The target is the toxin CcdB from Rhodobacterales.

Target sequence: MESYKCCRAQELQHLRREARFAARQFPPVLMAKYDVFPNPSGDGFILDVQTDLLSDLNTRVVVPLLPQSSAPKAATRLNPTFEIDGRSVVMVTQFLAAVPIGILKSPIWKLDEEFEKITIAVDMLMQGF

Starting nanobody, numbered sequentially along the chain: EVQLVESGGGLVQPGGSLRLSCAASGGTLGRAVTGWFRQAPGKEREFVAAIRISSGRTAYADSVKGRFTISADNSKNTAYLQMNSLKPEDTAVYYCAKPNPDNEYDWGQGTLVTVSS

All structures and binding outcomes here are computed, not measured.

The predicted effect of P101A, in the nanobody's CDR3, is that binding gets neither stronger nor weaker. The proline rests against the target's F45 and R87, while alanine reaches only F45. Neither the proline ring nor its contact with R87 seems to count for much. The starting design remains the reference, the best design so far and the one each new variant is built from and compared with.

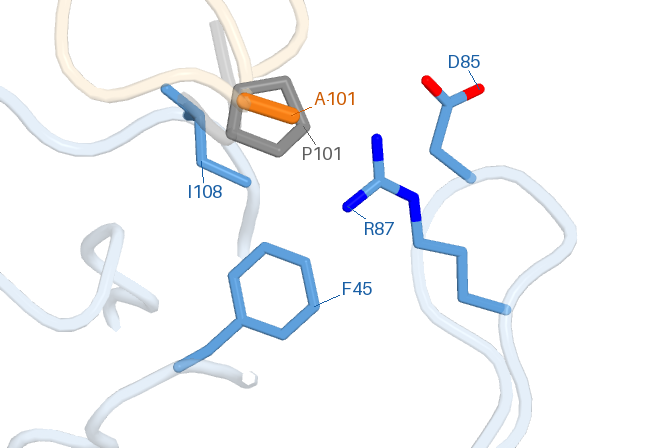
P101A, with the old side chain in gray, the new one in orange, and target residues F45, D85, R87 and I108 in blue. Only one of the repeated predictions is pictured each time, with dashes for its possible hydrogen bonds; the description keeps to bonds found in a majority of the models.

For A32Y, in CDR1, the predicted change in binding is essentially none. Alanine touches the target's P107 and I108, but the much larger tyrosine keeps only I108. Elsewhere, binder Y105 gains a contact with target K105 and loses its hydrogen bond to S106, while binder S54 loses touch with target K110. The extra bulk appears to reshuffle the interface without improving it, and the swap is not kept.

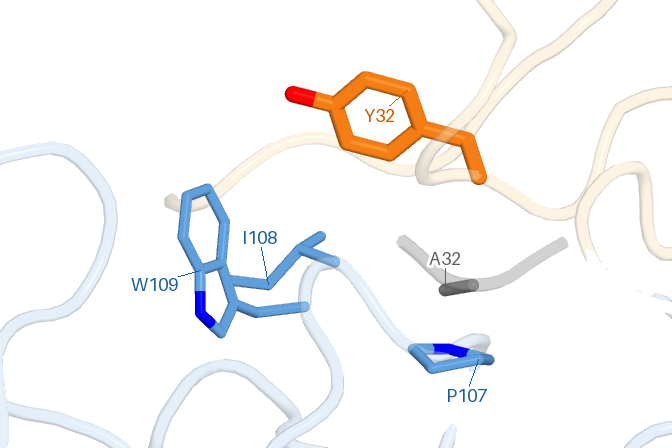
A32Y beside the target's P107, I108 and W109.

According to the prediction, the G35I variant binds far worse than the reference. This CDR1 glycine only grazes the target's F26, and with isoleucine in its place the nanobody cannot be placed on the target with confidence. Glycine has no side chain, so a plausible reading is that a branched one takes up room needed around the F26 ring.

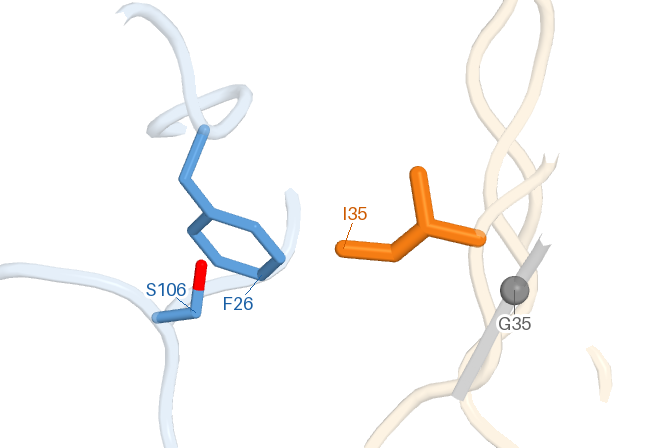
G35I with the target's F26 and S106.

G35S, set against the reference, comes out far weaker in predicted binding. Again, the glycine's faint contact with target F26 gives way to an uncertain binding arrangement. Serine is small and polar, so isoleucine's size and greasiness cannot be the whole story. There may be no room for even a small side chain, or the backbone may need glycine's flexibility.

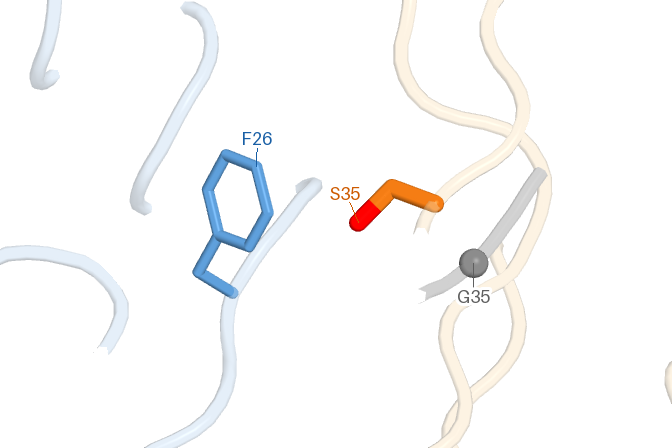
G35S next to the target's F26.

Y105V, in CDR3, is expected to leave binding about where it is. Tyrosine lies against the target's Q25 and F26 and hydrogen bonds to both S106 and the F26 backbone. Valine keeps only the Q25 contact, and binder F47 also loses its contact with target F26 and its backbone hydrogen bond to A23. The contacts do not explain why these losses cost so little. The reference keeps its tyrosine.

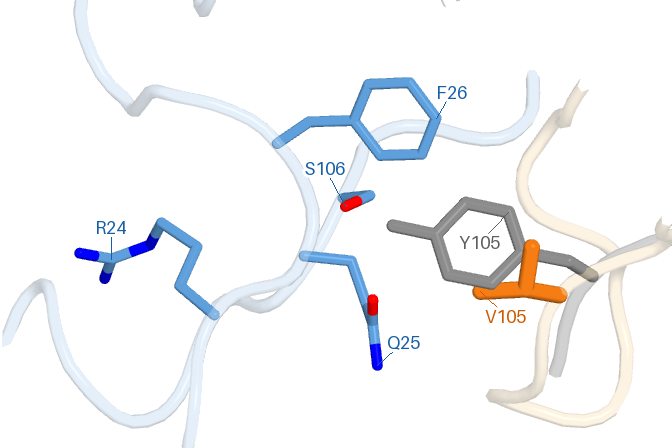
Y105V among target residues R24, Q25, F26 and S106.

The computed change in binding for P101F is an increase. Where proline meets the target's F45 and R87, phenylalanine keeps F45, gives up R87 and reaches I84, D85, I108 and W109. Most of these are hydrophobic, so the gain probably comes from covering a nonpolar patch with a broad aromatic ring. That also fits the neutral result for alanine, which is too short to span the patch. The P101F variant becomes the reference.

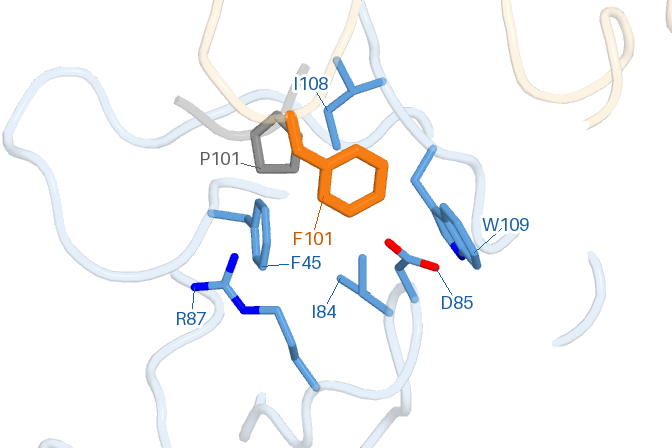
P101F with target residues F45, I84, D85, R87, I108 and W109.

The prediction has the A97Q variant binding worse than the reference. This alanine, at the base of CDR3, makes only glancing contact with target F26, and the glutamine variant yields no dependable picture of the complex. A longer, polar side chain may be hard to accommodate so near the aromatic ring. Alanine stays.

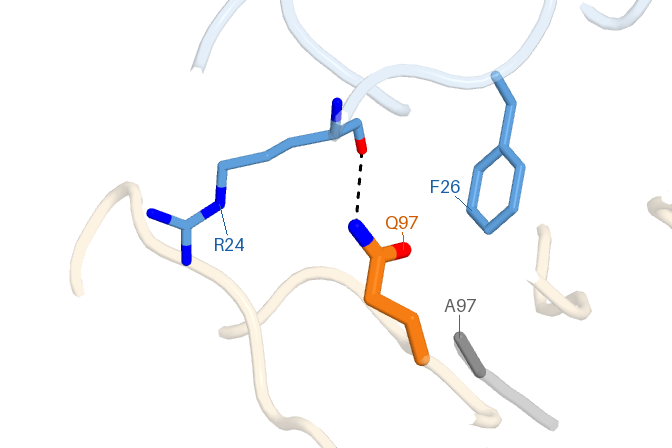
A97Q near the target's R24 and F26.

Compared with the reference, T34V is predicted to be equivalent. Threonine and valine have similar shapes, and at this CDR1 position each just brushes target F26, which suggests that the hydroxyl matters little. A salt bridge between binder E44 and target R24 disappears with no evident penalty. The swap is not carried forward.

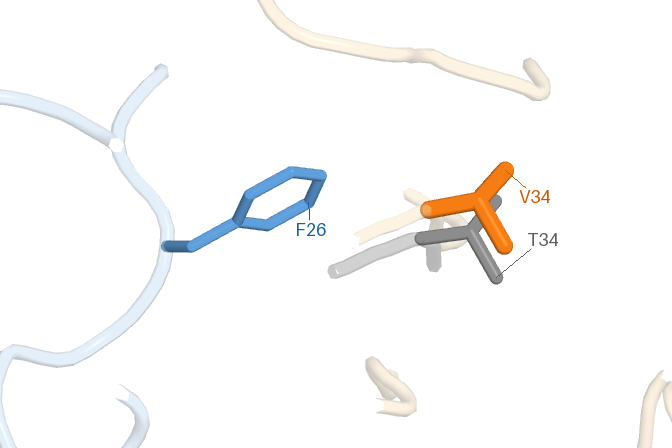
T34V alongside the target's F26.

The expected effect of P99Y is that binding gets much weaker. In the reference, this CDR3 proline nestles against the target's F26 and S106. With tyrosine, no reliable binding mode emerges. Proline is compact and restricts the backbone, so the swap could crowd the interface, loosen the loop, or both.

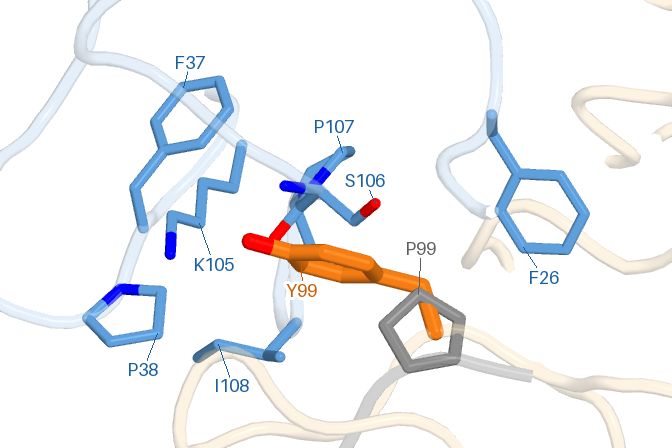
P99Y, with the variant laid onto the reference's pose, among target residues including F26, P38, S106, P107 and I108.

For N103I, also in CDR3, the predicted change is a large drop in binding. Asparagine sits against the target's P38, whereas the isoleucine variant has no trustworthy placement on the target. That contact alone does not explain so large an effect. Perhaps the loop relies on a polar side chain here, or on a turn that asparagine adopts more readily than branched isoleucine does.

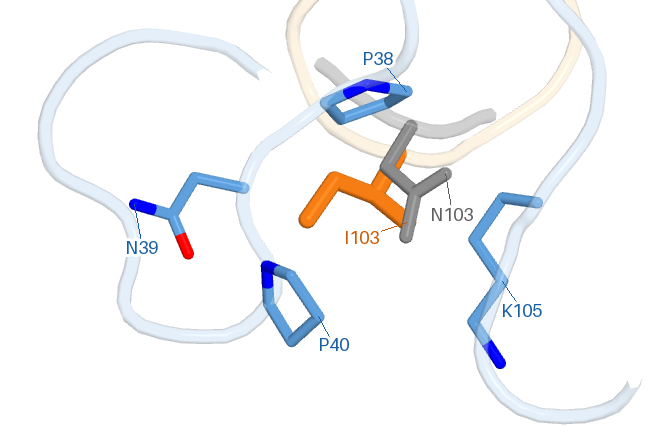
N103I with the target's P38, N39, P40 and K105.

According to the prediction, the L29I variant binds better than the reference. Neither leucine nor isoleucine makes lasting contact with the target from this CDR1 position, so the contacts offer no explanation. Moving the side chain's branch point might alter how the loop settles against the rest of the nanobody. The swap is kept, and the reference is now L29I/P101F.

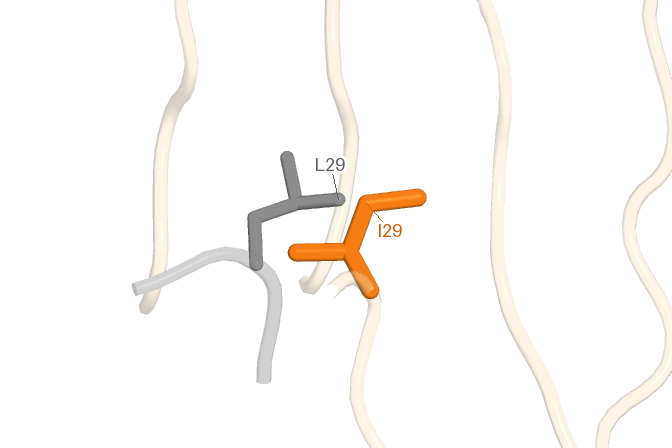
L29I, with no target residue close enough to be drawn.

Y105P is far weaker than the reference in modelled binding. Tyrosine's contacts with target Q25 and F26 vanish, along with its hydrogen bonds to the F26 backbone and S106, leaving a proline that only skims R24. Binder F47 also loses contact with target F26. Since valine sheds many of the same interactions at little cost, the likelier culprit is proline's constraint on the backbone, perhaps together with the loss of Q25.

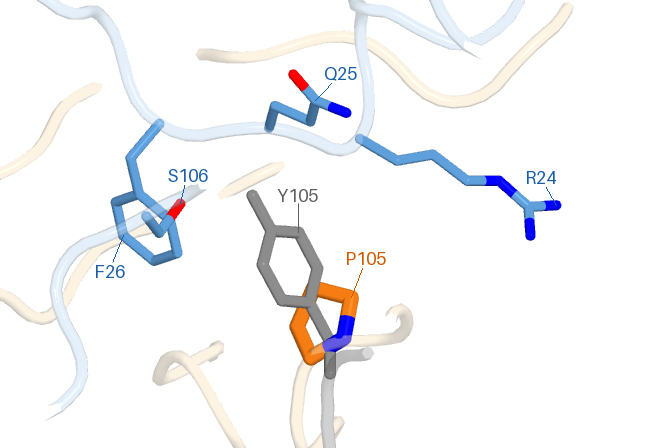
Y105P among target residues R24, Q25, F26 and S106.

G35V is predicted to make binding much weaker. Glycine's light touch on target F26 is again replaced by a complex too uncertain to interpret. Valine, serine and isoleucine differ in size and polarity yet fare alike, which suggests that what suits this position is having no side chain at all.

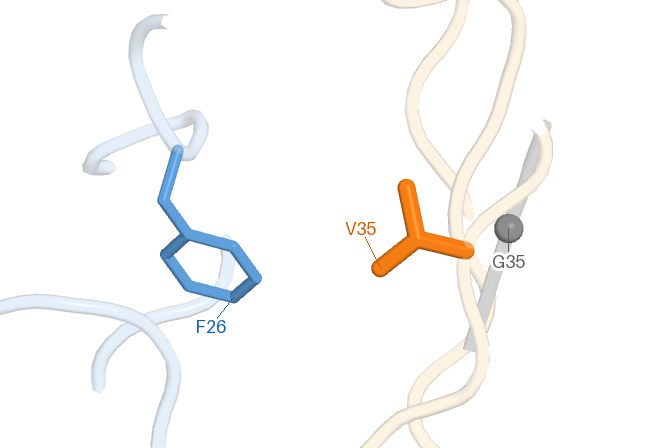
G35V next to the target's F26.

The computed change in binding for R57Y, in CDR2, is a decrease. Arginine donates a hydrogen bond to the backbone of target V29, while tyrosine instead leans against V29 and L30. The added nonpolar contact apparently does not repay the lost bond, which a long, flexible arginine may be better placed to make. The reference keeps R57.

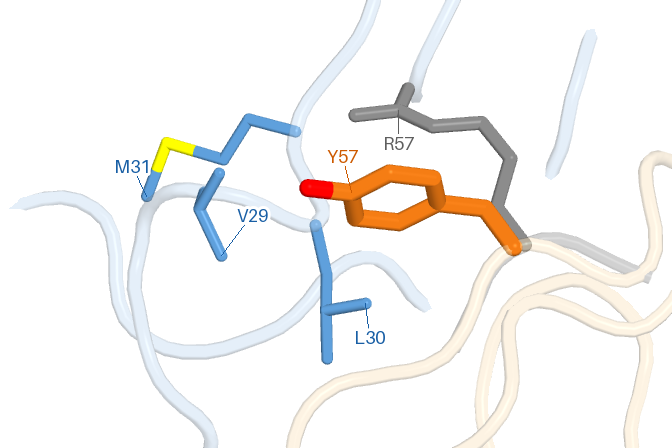
R57Y with the target's V29, L30 and M31.

The prediction has the A32V variant binding far better than the reference. In the reference, alanine touches only the target's P107. Valine reaches P107, I108, W109 and K110, and binder N103 gains a backbone hydrogen bond to target K105. A compact, branched hydrophobic group seems to fit along this stretch, where alanine falls short and tyrosine, tried in the starting design, may be too bulky to settle. The swap is kept.

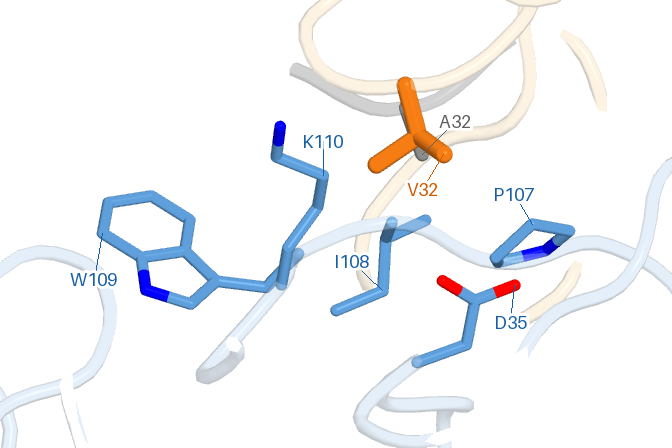
A32V with target residues D35, P107, I108, W109 and K110.

The best design overall is L29I/A32V/P101F. It is predicted to bind far better than the starting nanobody, and its interface is modelled with confidence.

Final sequence: EVQLVESGGGLVQPGGSLRLSCAASGGTIGRVVTGWFRQAPGKEREFVAAIRISSGRTAYADSVKGRFTISADNSKNTAYLQMNSLKPEDTAVYYCAKPNFDNEYDWGQGTLVTVSS

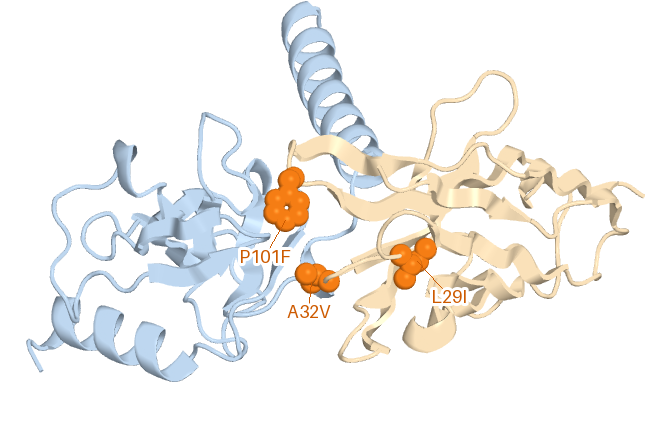
The whole final complex, with the target in pale blue, the nanobody in pale orange and the side chains changed by L29I/A32V/P101F as orange spheres.

The predictions favor a binder that surrounds the target's F26 and covers the stretch from P107 to K110 with well-fitted, largely hydrophobic side chains. Binder V33, F37, F47, A50, P99 and Y105 gather around F26. A small branched residue at binder position 32 follows the P107 to K110 stretch, and an aromatic ring at 101 spans the patch that includes target F45, I84, I108 and W109. Polar contacts complete the interface: binder R52 forms a salt bridge with target D35, and binder R57 and N103 hydrogen bond to target V29 and K105, respectively. Away from direct contact, isoleucine is favored over leucine at binder position 29.

The predictions also favor leaving the nanobody's small residues near target F26 alone: glycine at 35, alanine at 97 and proline at 99. Other choices to avoid are tyrosine at 57, isoleucine at 103 and proline at 105, although valine is tolerated at 105. Added bulk improves predicted binding where it appears to match an available surface, as with valine at 32 and phenylalanine at 101.